Side chain swaps in a minibinder for Marinomonas Rrp-1

The target was the response regulatory protein Rrp-1 from an unclassified Marinomonas, possibly just one domain of it: MKNNQKVLIIDDDKNSLQILGNFLRDEFEISCAQTGIQGIRKAELYQPDLILLDLLMPYMSGLDTLSQLKKISATKHIPILILYSDTYRKEAYLAIEKGAYDCIRKPFDYLVIETRVKNALNPPAKFNIEESKITIP

The starting design was a minibinder of 63 residues: MRTIEEVKEELIEFLEENGINYKVRPTPGGTRIIPDFSEDIDDEIFDEADELVEESNELLLLV

A model of the two together, with the target as the first chain:
């Protein structure tokens, strides 16, 4: 059976796009964008089932791109996985608070990417599984 | 060789001792503890919490 789920990868680094595409193309339909603006347009046009979004991009950052995707009616429900390097650890946590589903620290291998993508495509919320917030007094 | 339960327990104790809010998120591979760093946090506290989070995430991949 063919898997027809679509993954959009937004990353300005062509090597990153090639590596991620090679990890995923056997199982998913892959689209790529090299800027946040191009990524938003492609998300609206192609309606991917999941977005991989790099935090560090020129002109429009990954956090700005995330914020725009979560504001747009046609794209706000698409799960977004953030890719980040060690220098952006705090921004990755902020991305979760802004609606990203998960974050993946670089460097990563096939197993990490495959696992995180599959988790995001089958989120527990679909079956009334809730995350808890614990507030410390 | 620590278990995921031991690392999560240490992470939770650390977050609670330092007044850091957190989420408990179920995933198919197990539960994840996600600290809330939206408030200003001492860099040393952030670094230690982040290291524990990464250790717990790595252990989740082994199960």
């Amino acid at each position: 059976m063919k898997n027809n789920q679509k993954v959009l990868i937004i990353d300005d680094d062509k090597n990153s796009l090639q590596i991620l595409g090679n990890f995923l193309r056997d199982e998913f339909e892959i689209s790529c964008a090299q800027t946040g603006i191009q990524g938003i347009r492609k998300a609206e046009l192609y309606q991917p089932d999941l977005i991989l979004l790099d935090l560090l991009m020129p002109y429009m950052s990954g956090l700005d791109t995330l914020s725009q995707l979560k504001k747009i009616s046609a794209t706000k429900h698409i799960p977004i996985l953030i890719l980040y390097s060690d220098t952006y650890r705090k921004e990755a946590y902020l991305a979760i608070e802004k609606g990203a589903y998960d974050c993946i620290r670089k460097p990563f291998d096939y197993l990490v990417i495959e696992t995180r993508v599959k988790n995001a495509l089958n989120p527990p919320a679909k079956f009334n599984i809730e995350e808890s917030k614990i507030t410390i007094p | 060789m620590r278990t995921i339960e031991e690392v999560k327990e240490e992470l939770i104790e650390f977050l609670e001792e330092n007044g850091i809010n957190y989420k408990v998120r179920p995933t198919p591979g197990g539960t994840r503890i996600i600290p809330d760093f939206s408030e200003d946090i001492d860099d040393e506290i952030f670094d230690e919490a982040d290291e524990l989070v990464e250790e717990s995430n790595e252990l989740l991949l082994l199960v």

The site took in a target helix bearing Arg89, Lys90, Tyr93 and Glu97, a neighbouring stretch from Tyr101 to Arg105, another helix bearing Thr115 and Asn119, and the tail from Ile129 to Ile136. The binder paired its first strand with that tail and laid its second helix across Tyr93 and the nearby basic residues. All the structures and outcomes here were computed, not measured, and real binding may differ.

The first round changed arginine 25 to asparagine, in the binder's first strand, and the swap seemed to hurt predicted binding badly. Arg25 had formed a salt bridge with the target's Glu131 and a hydrogen bond to the backbone of Tyr101. Asparagine, short and neutral, probably could not do both jobs, and the variant found no reliable placement.

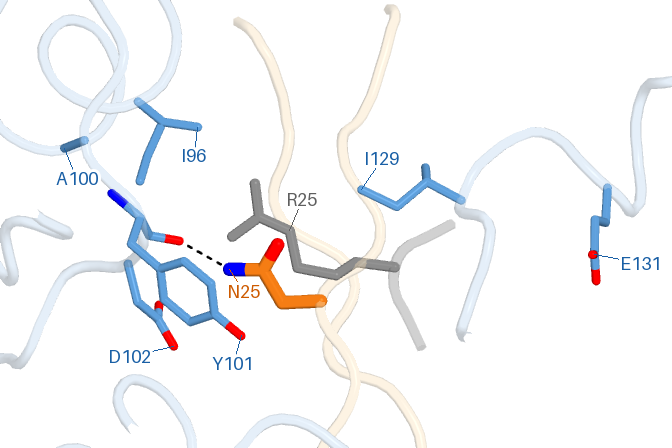
Arginine 25 to asparagine near the target's Tyr101 and Glu131, with the old side chain gray, the new one orange and target residues blue. Dashes in these pictures mark polar contacts in a single prediction; the text counts only contacts that most of the models share.

Next came arginine 32 to phenylalanine, in the second strand, with leucine 61 to isoleucine, in the second helix. In the model this variant behaved as a severely compromised binder. Arg32 had paired with the target's Asp102, while Leu61 had rested on its Val112 and Thr115. The new complex was too uncertain to read, and this round could not separate the two swaps.

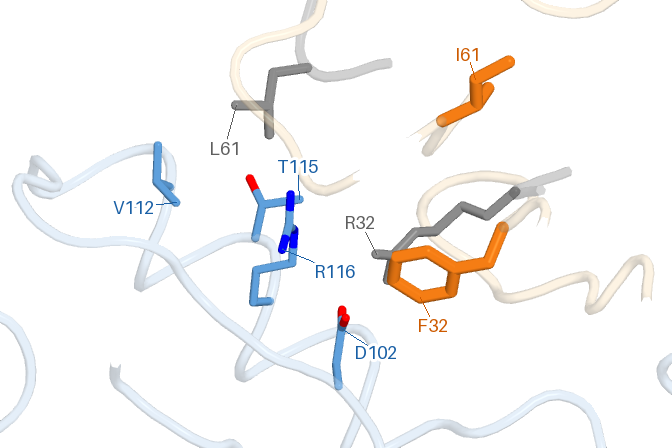
Arginine 32 to phenylalanine and leucine 61 to isoleucine, laid onto the earlier pose by the target's Asp102, Val112, Thr115 and Arg116.

Changing lysine 23 to arginine, in the first strand, strengthened predicted binding. The arginine kept the lysine's salt bridges to the target's Glu97 and Glu131 and also touched Ile96. Its broad charged tip may have spanned the acids better, despite lying near the target's positive Lys133. This became the best design so far.

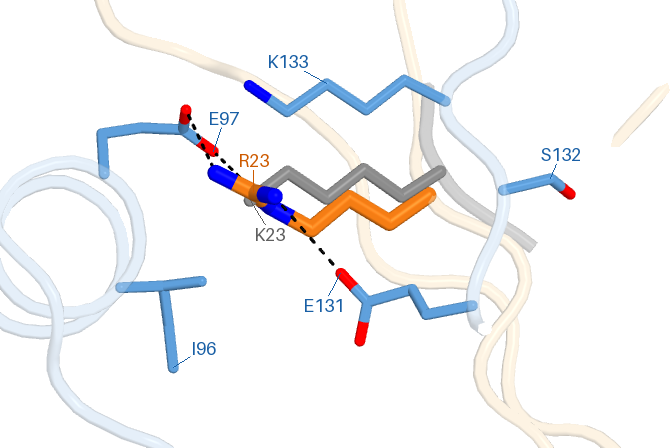
Lysine 23 to arginine among the target's Ile96, Glu97, Glu131 and Lys133.

With phenylalanine 37 to leucine, in the loop after the second strand, predicted affinity was far lower than for the best design so far. The phenylalanine had leaned on the target's Tyr93, and leucine may have been a poor substitute for a flat ring. No dependable binding geometry emerged.

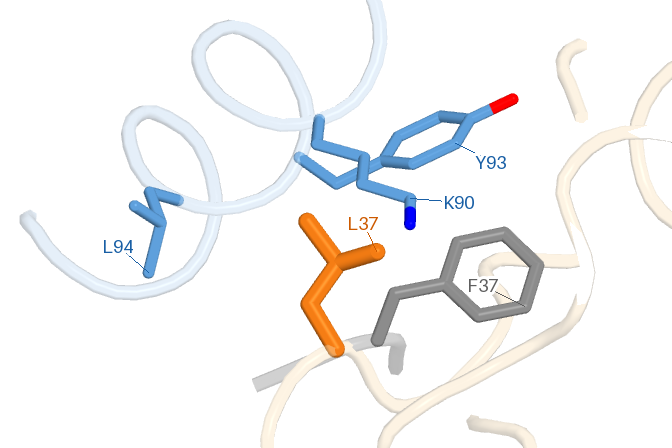
Phenylalanine 37 to leucine beside the target's Lys90, Tyr93 and Leu94.

For this binder, valine 53 to glutamine, in the second helix, was predicted to hinder binding greatly. Valine had only grazed the target's Tyr93, and the variant could not be placed with any certainty. So light a contact did not explain the loss.

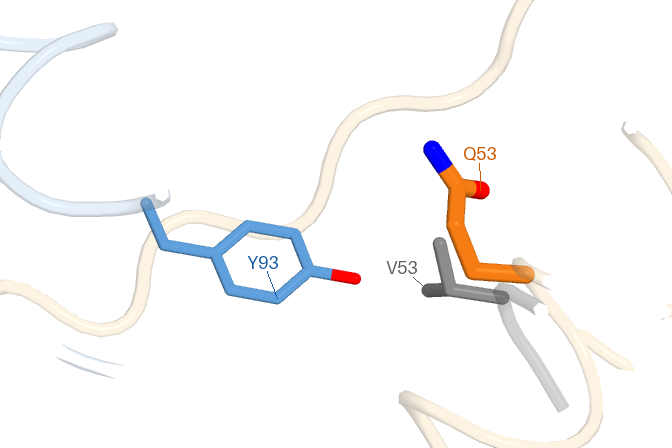
Valine 53 to glutamine near the target's Tyr93.

The following round combined arginine 32 to alanine with glutamate 54 to phenylalanine, and the pair seemed to hurt in the prediction. Ala32 lost the link to the target's Asp102. Phe54, in the second helix, still lay against the target's Arg105 but could not form glutamate's salt bridge. Either missing charge pair might have been responsible.

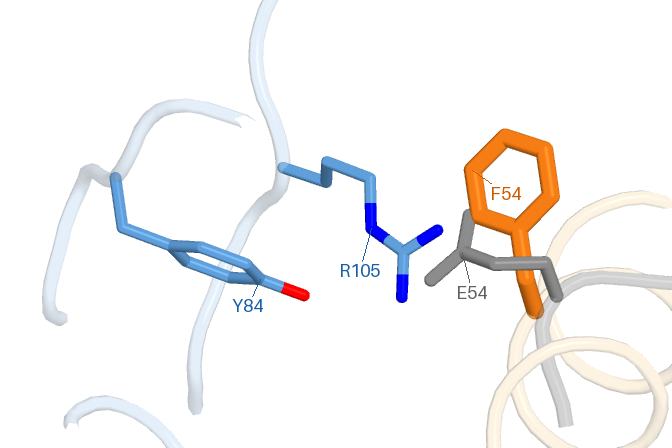
Glutamate 54 to phenylalanine beside the target's Tyr84 and Arg105.

The variant with asparagine 21 to proline, in the loop before the first strand, behaved as an improved binder in the model. Asparagine had touched the target's Thr135 and hydrogen bonded to the Ile136 backbone, whereas proline merely brushed the tail. Elsewhere, the binder's Asp36 gained a salt bridge to the target's Lys133. Proline's own contacts did not explain the gain, though it may have stiffened the approach to the strand. The swap was carried forward.

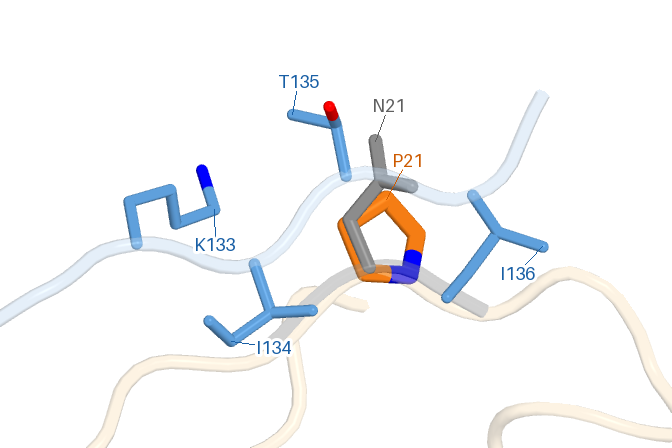
Asparagine 21 to proline along the target's Lys133, Ile134, Thr135 and Ile136.

Proline 35 to lysine, together with aspartate 47 to asparagine, sharply weakened predicted binding. Pro35, in the second strand, had sat against the target's Tyr93, and Asp47, in the second helix, had paired with its Arg89. The swaps disturbed both a nonpolar contact and a charge pair, and with no credible complex to inspect, neither could be singled out.

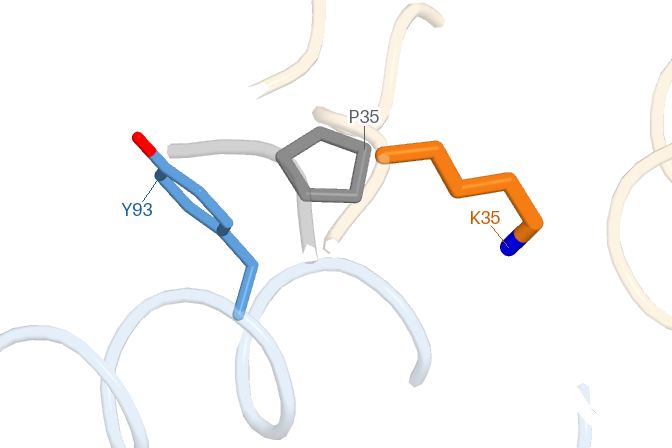
Proline 35 to lysine next to the target's Tyr93.

With proline 35 to isoleucine alone, computed affinity was much lower than for the best design so far, and the binder's position was again uncertain. Hydrophobic character was apparently not enough against the target's Tyr93. Proline's compact ring, or its hold on the backbone, probably mattered.

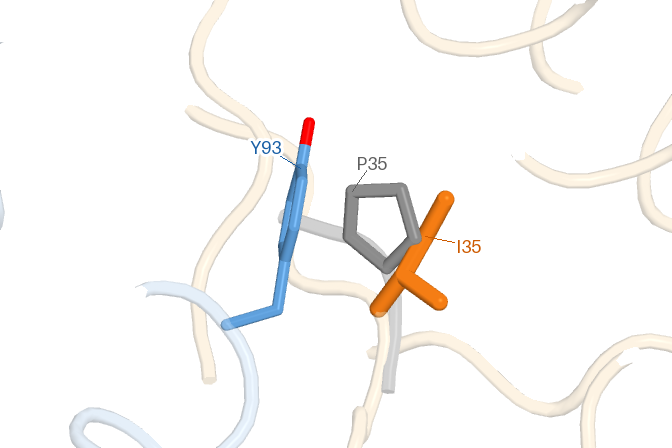
Proline 35 to isoleucine, laid onto the earlier pose by the target's Tyr93.

Arginine 25 to histidine, paired with phenylalanine 46 to glutamate, was predicted to hinder binding severely. Histidine lacked the reach and dependable charge that arginine had offered the target's Tyr101 and Glu131. Glutamate put an acid where Phe46, in the second helix, had nestled against the target's Arg89, Lys90 and Tyr93. The model settled on no clear arrangement, and either swap could have been the cause.

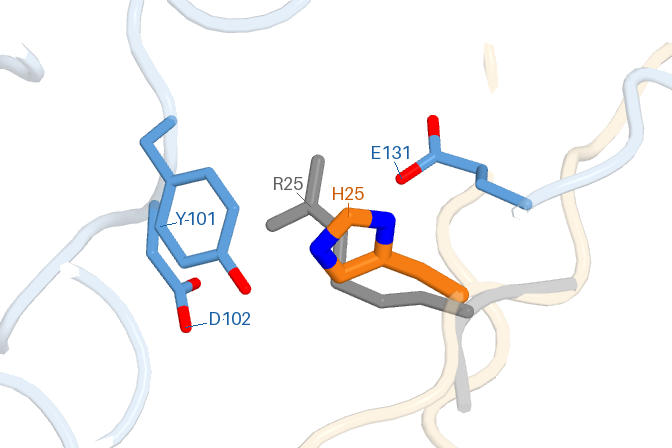
Arginine 25 to histidine, laid onto the earlier pose near the target's Tyr101, Asp102 and Glu131.

The change of arginine 25 to alanine seemed to do great harm to predicted binding. Alanine scarcely reached the target's Glu131, the salt bridge and the hydrogen bond to Tyr101 were gone, and neighbouring contacts along the tail shifted. Every replacement here was consistent with a need for arginine's length and charge.

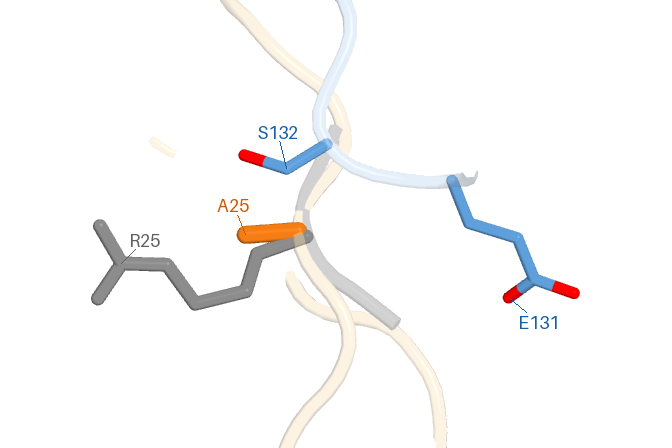
Arginine 25 to alanine near the target's Glu131 and Ser132, with the old binder laid onto the new pose.

Tyrosine 22 to isoleucine, in the first strand, gave a variant that behaved as a much poorer binder in the model. It kept the backbone hydrogen bond to the target's Ile134, but its side chain packed against Ile136 instead of Ile134. The binder's Val24 also lost its backbone bond to the target's Ser132, suggesting that the tyrosine had helped hold the strands together.

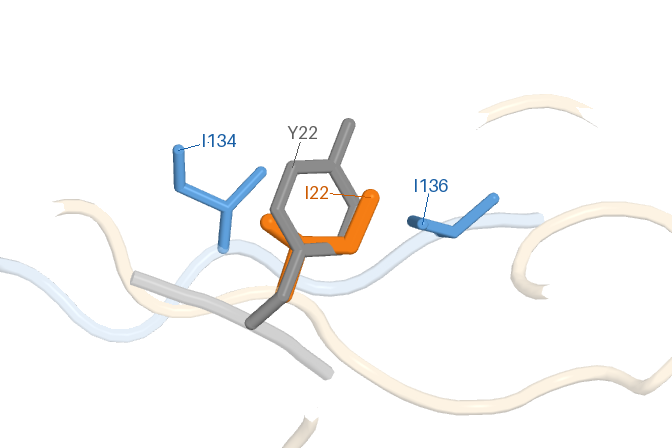
Tyrosine 22 to isoleucine beside the target's Ile134 and Ile136.

Arginine 32 to phenylalanine, now on its own, greatly weakened predicted binding and left the docking unresolved. So this swap did harm without the one at position 61. Like alanine, phenylalanine could not pair with the target's Asp102. The alanine variant had suffered less, perhaps because it put no bulky ring in this polar spot, although its accompanying swap clouded the comparison.

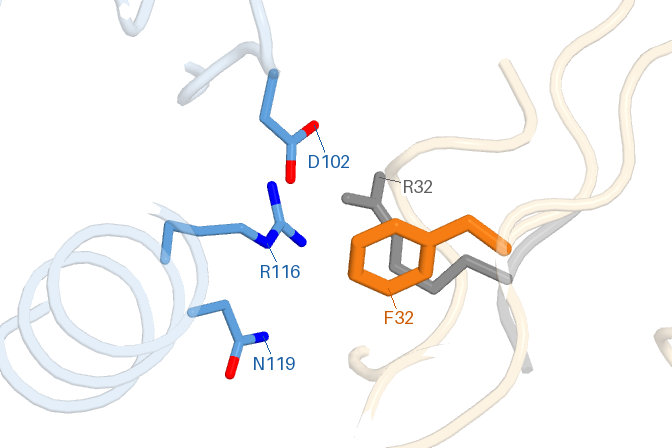
Arginine 32 to phenylalanine, laid onto the earlier pose among the target's Asp102, Arg116 and Asn119.

For valine 53 to isoleucine, expected affinity fell far below that of the best design so far. Isoleucine packed against the target's Tyr93 more fully than valine had, but the binder's Pro35 lost its contact with that ring, and Leu61 left the target's Thr115. Since glutamine was also larger than valine, the position may simply have had no room to spare.

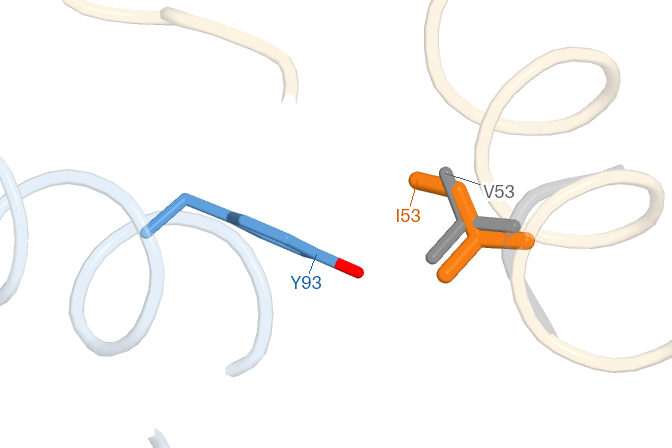
Valine 53 to isoleucine against the target's Tyr93.

For this binder, phenylalanine 46 to asparagine was predicted to hinder binding heavily, and it yielded no trustworthy complex. The ring had lain against the target's Tyr93, Arg89 and Lys90, whose long side chains offered nonpolar surface as well as charge. A small polar residue presumably could not cover that patch, which also fitted the earlier glutamate variant.

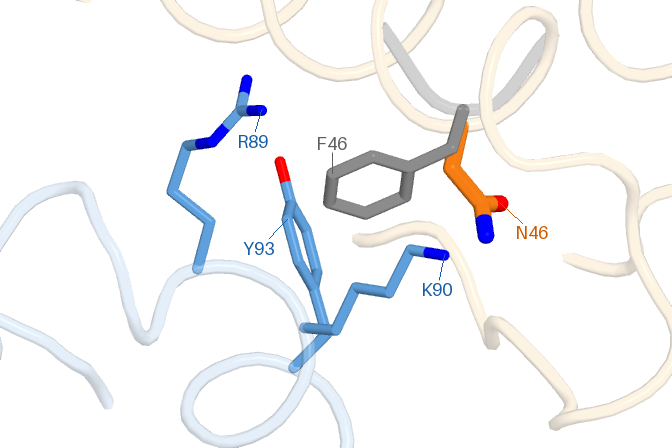
Phenylalanine 46 to asparagine, laid onto the earlier pose by the target's Arg89, Lys90 and Tyr93.

The swap of glycine 29 to glutamine, in the loop between the strands, seemed to help predicted binding. Glycine had made no lasting contact. Glutamine reached the target's Thr115 and hydrogen bonded to Asn119, so its amide plausibly added a foothold on an underused polar surface. This became the best design so far.

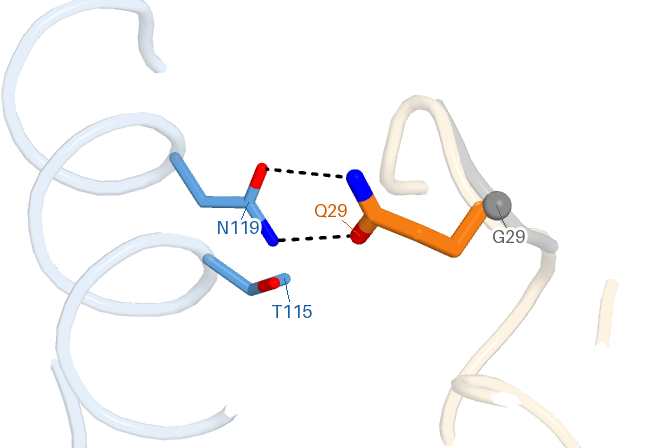
Glycine 29 to glutamine by the target's Thr115 and Asn119.

Aspartate 36 to serine, with serine 56 to leucine, behaved as a further improvement in the model. Asp36, just past the second strand, had paired with the target's Lys133 but also sat near the like-charged Glu97. Serine gave up the salt bridge and hydrogen bonded to Glu97, possibly relieving repulsion. Position 56 had no stable target contact before or after, though leucine might have steadied the second helix. Neither swap was tested alone, and both were kept.

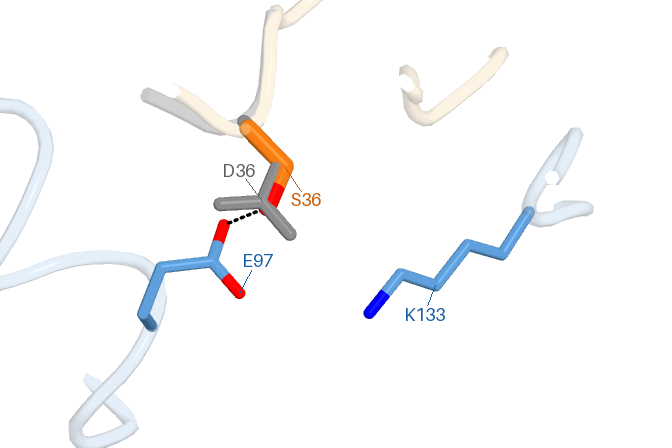
Aspartate 36 to serine near the target's Glu97 and Lys133.

Phenylalanine 37 to leucine, tried again on this newer design, weakened predicted binding, though less drastically than before. Leucine still touched the target's Tyr93, and the binder's Asp50 now lay near the target's similarly charged Asp86. Both attempts suggested that an aromatic ring suited this position better.

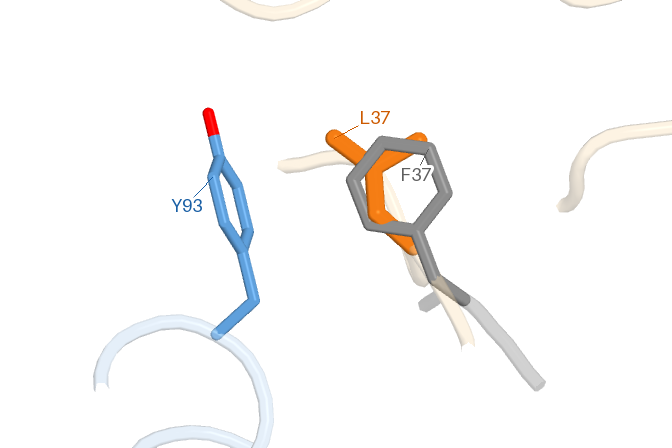
Phenylalanine 37 to leucine against the target's Tyr93.

With glutamate 16 to lysine, in the first helix, predicted affinity was similar to that of the best design so far. Glutamate had rested on the target's Ile136, and lysine only skimmed it. Charge seemed to matter little beside this nonpolar residue, and the swap was not adopted.

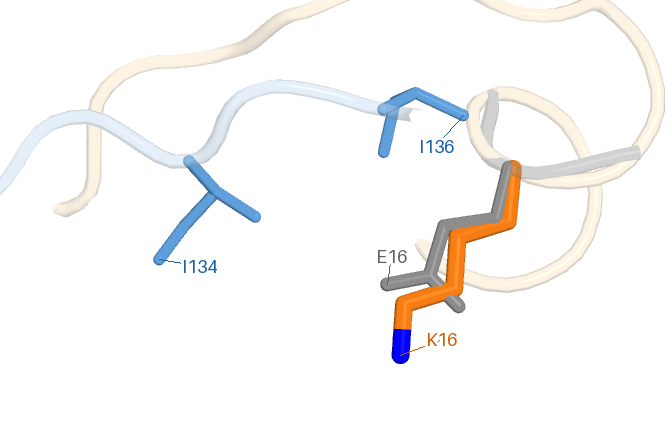
Glutamate 16 to lysine near the target's Ile134 and Ile136.

The best design overall carried Pro21, Arg23, Gln29, Ser36 and Leu56. It had a confidently modelled interface and was predicted to bind far better than the start: MRTIEEVKEELIEFLEENGIPYRVRPTPQGTRIIPSFSEDIDDEIFDEADELVEELNELLLLV

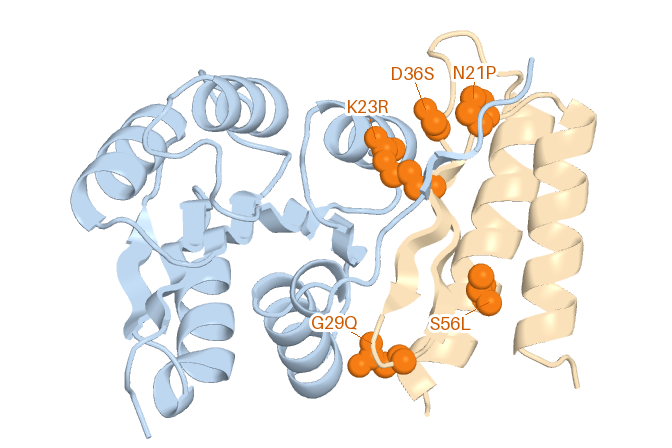
The whole final complex, with the target pale blue, the binder pale orange and the side chains that differ from the start as orange spheres.

So what did this target want? Along its tail, the predictions favored a paired binder strand, with tyrosine at 22 against Ile134 and the backbone of Val24 bonded to Ser132. They favored long positive side chains facing its acids: arginine at 23 for Glu97 and Glu131, at 25 for Glu131 and the Tyr101 backbone, and at 32 for Asp102. Around the target's Tyr93 they favored a close nonpolar fit from the binder's Pro35, Phe37 and Phe46, with nothing larger than valine at 53.

At the edges, the predictions favored proline at 21 and a glutamine at 29 reaching the target's Asn119. Serine at 36 and leucine at 56 were supported only as a pair. The binder's acids at 43, 47, 50 and 54 complemented the target's Lys90, Arg89 and Arg105, although none was tested alone. The changes to avoid, on these predictions, were shortening or neutralizing the arginines, giving up the aromatic rings, and crowding the target's Tyr93.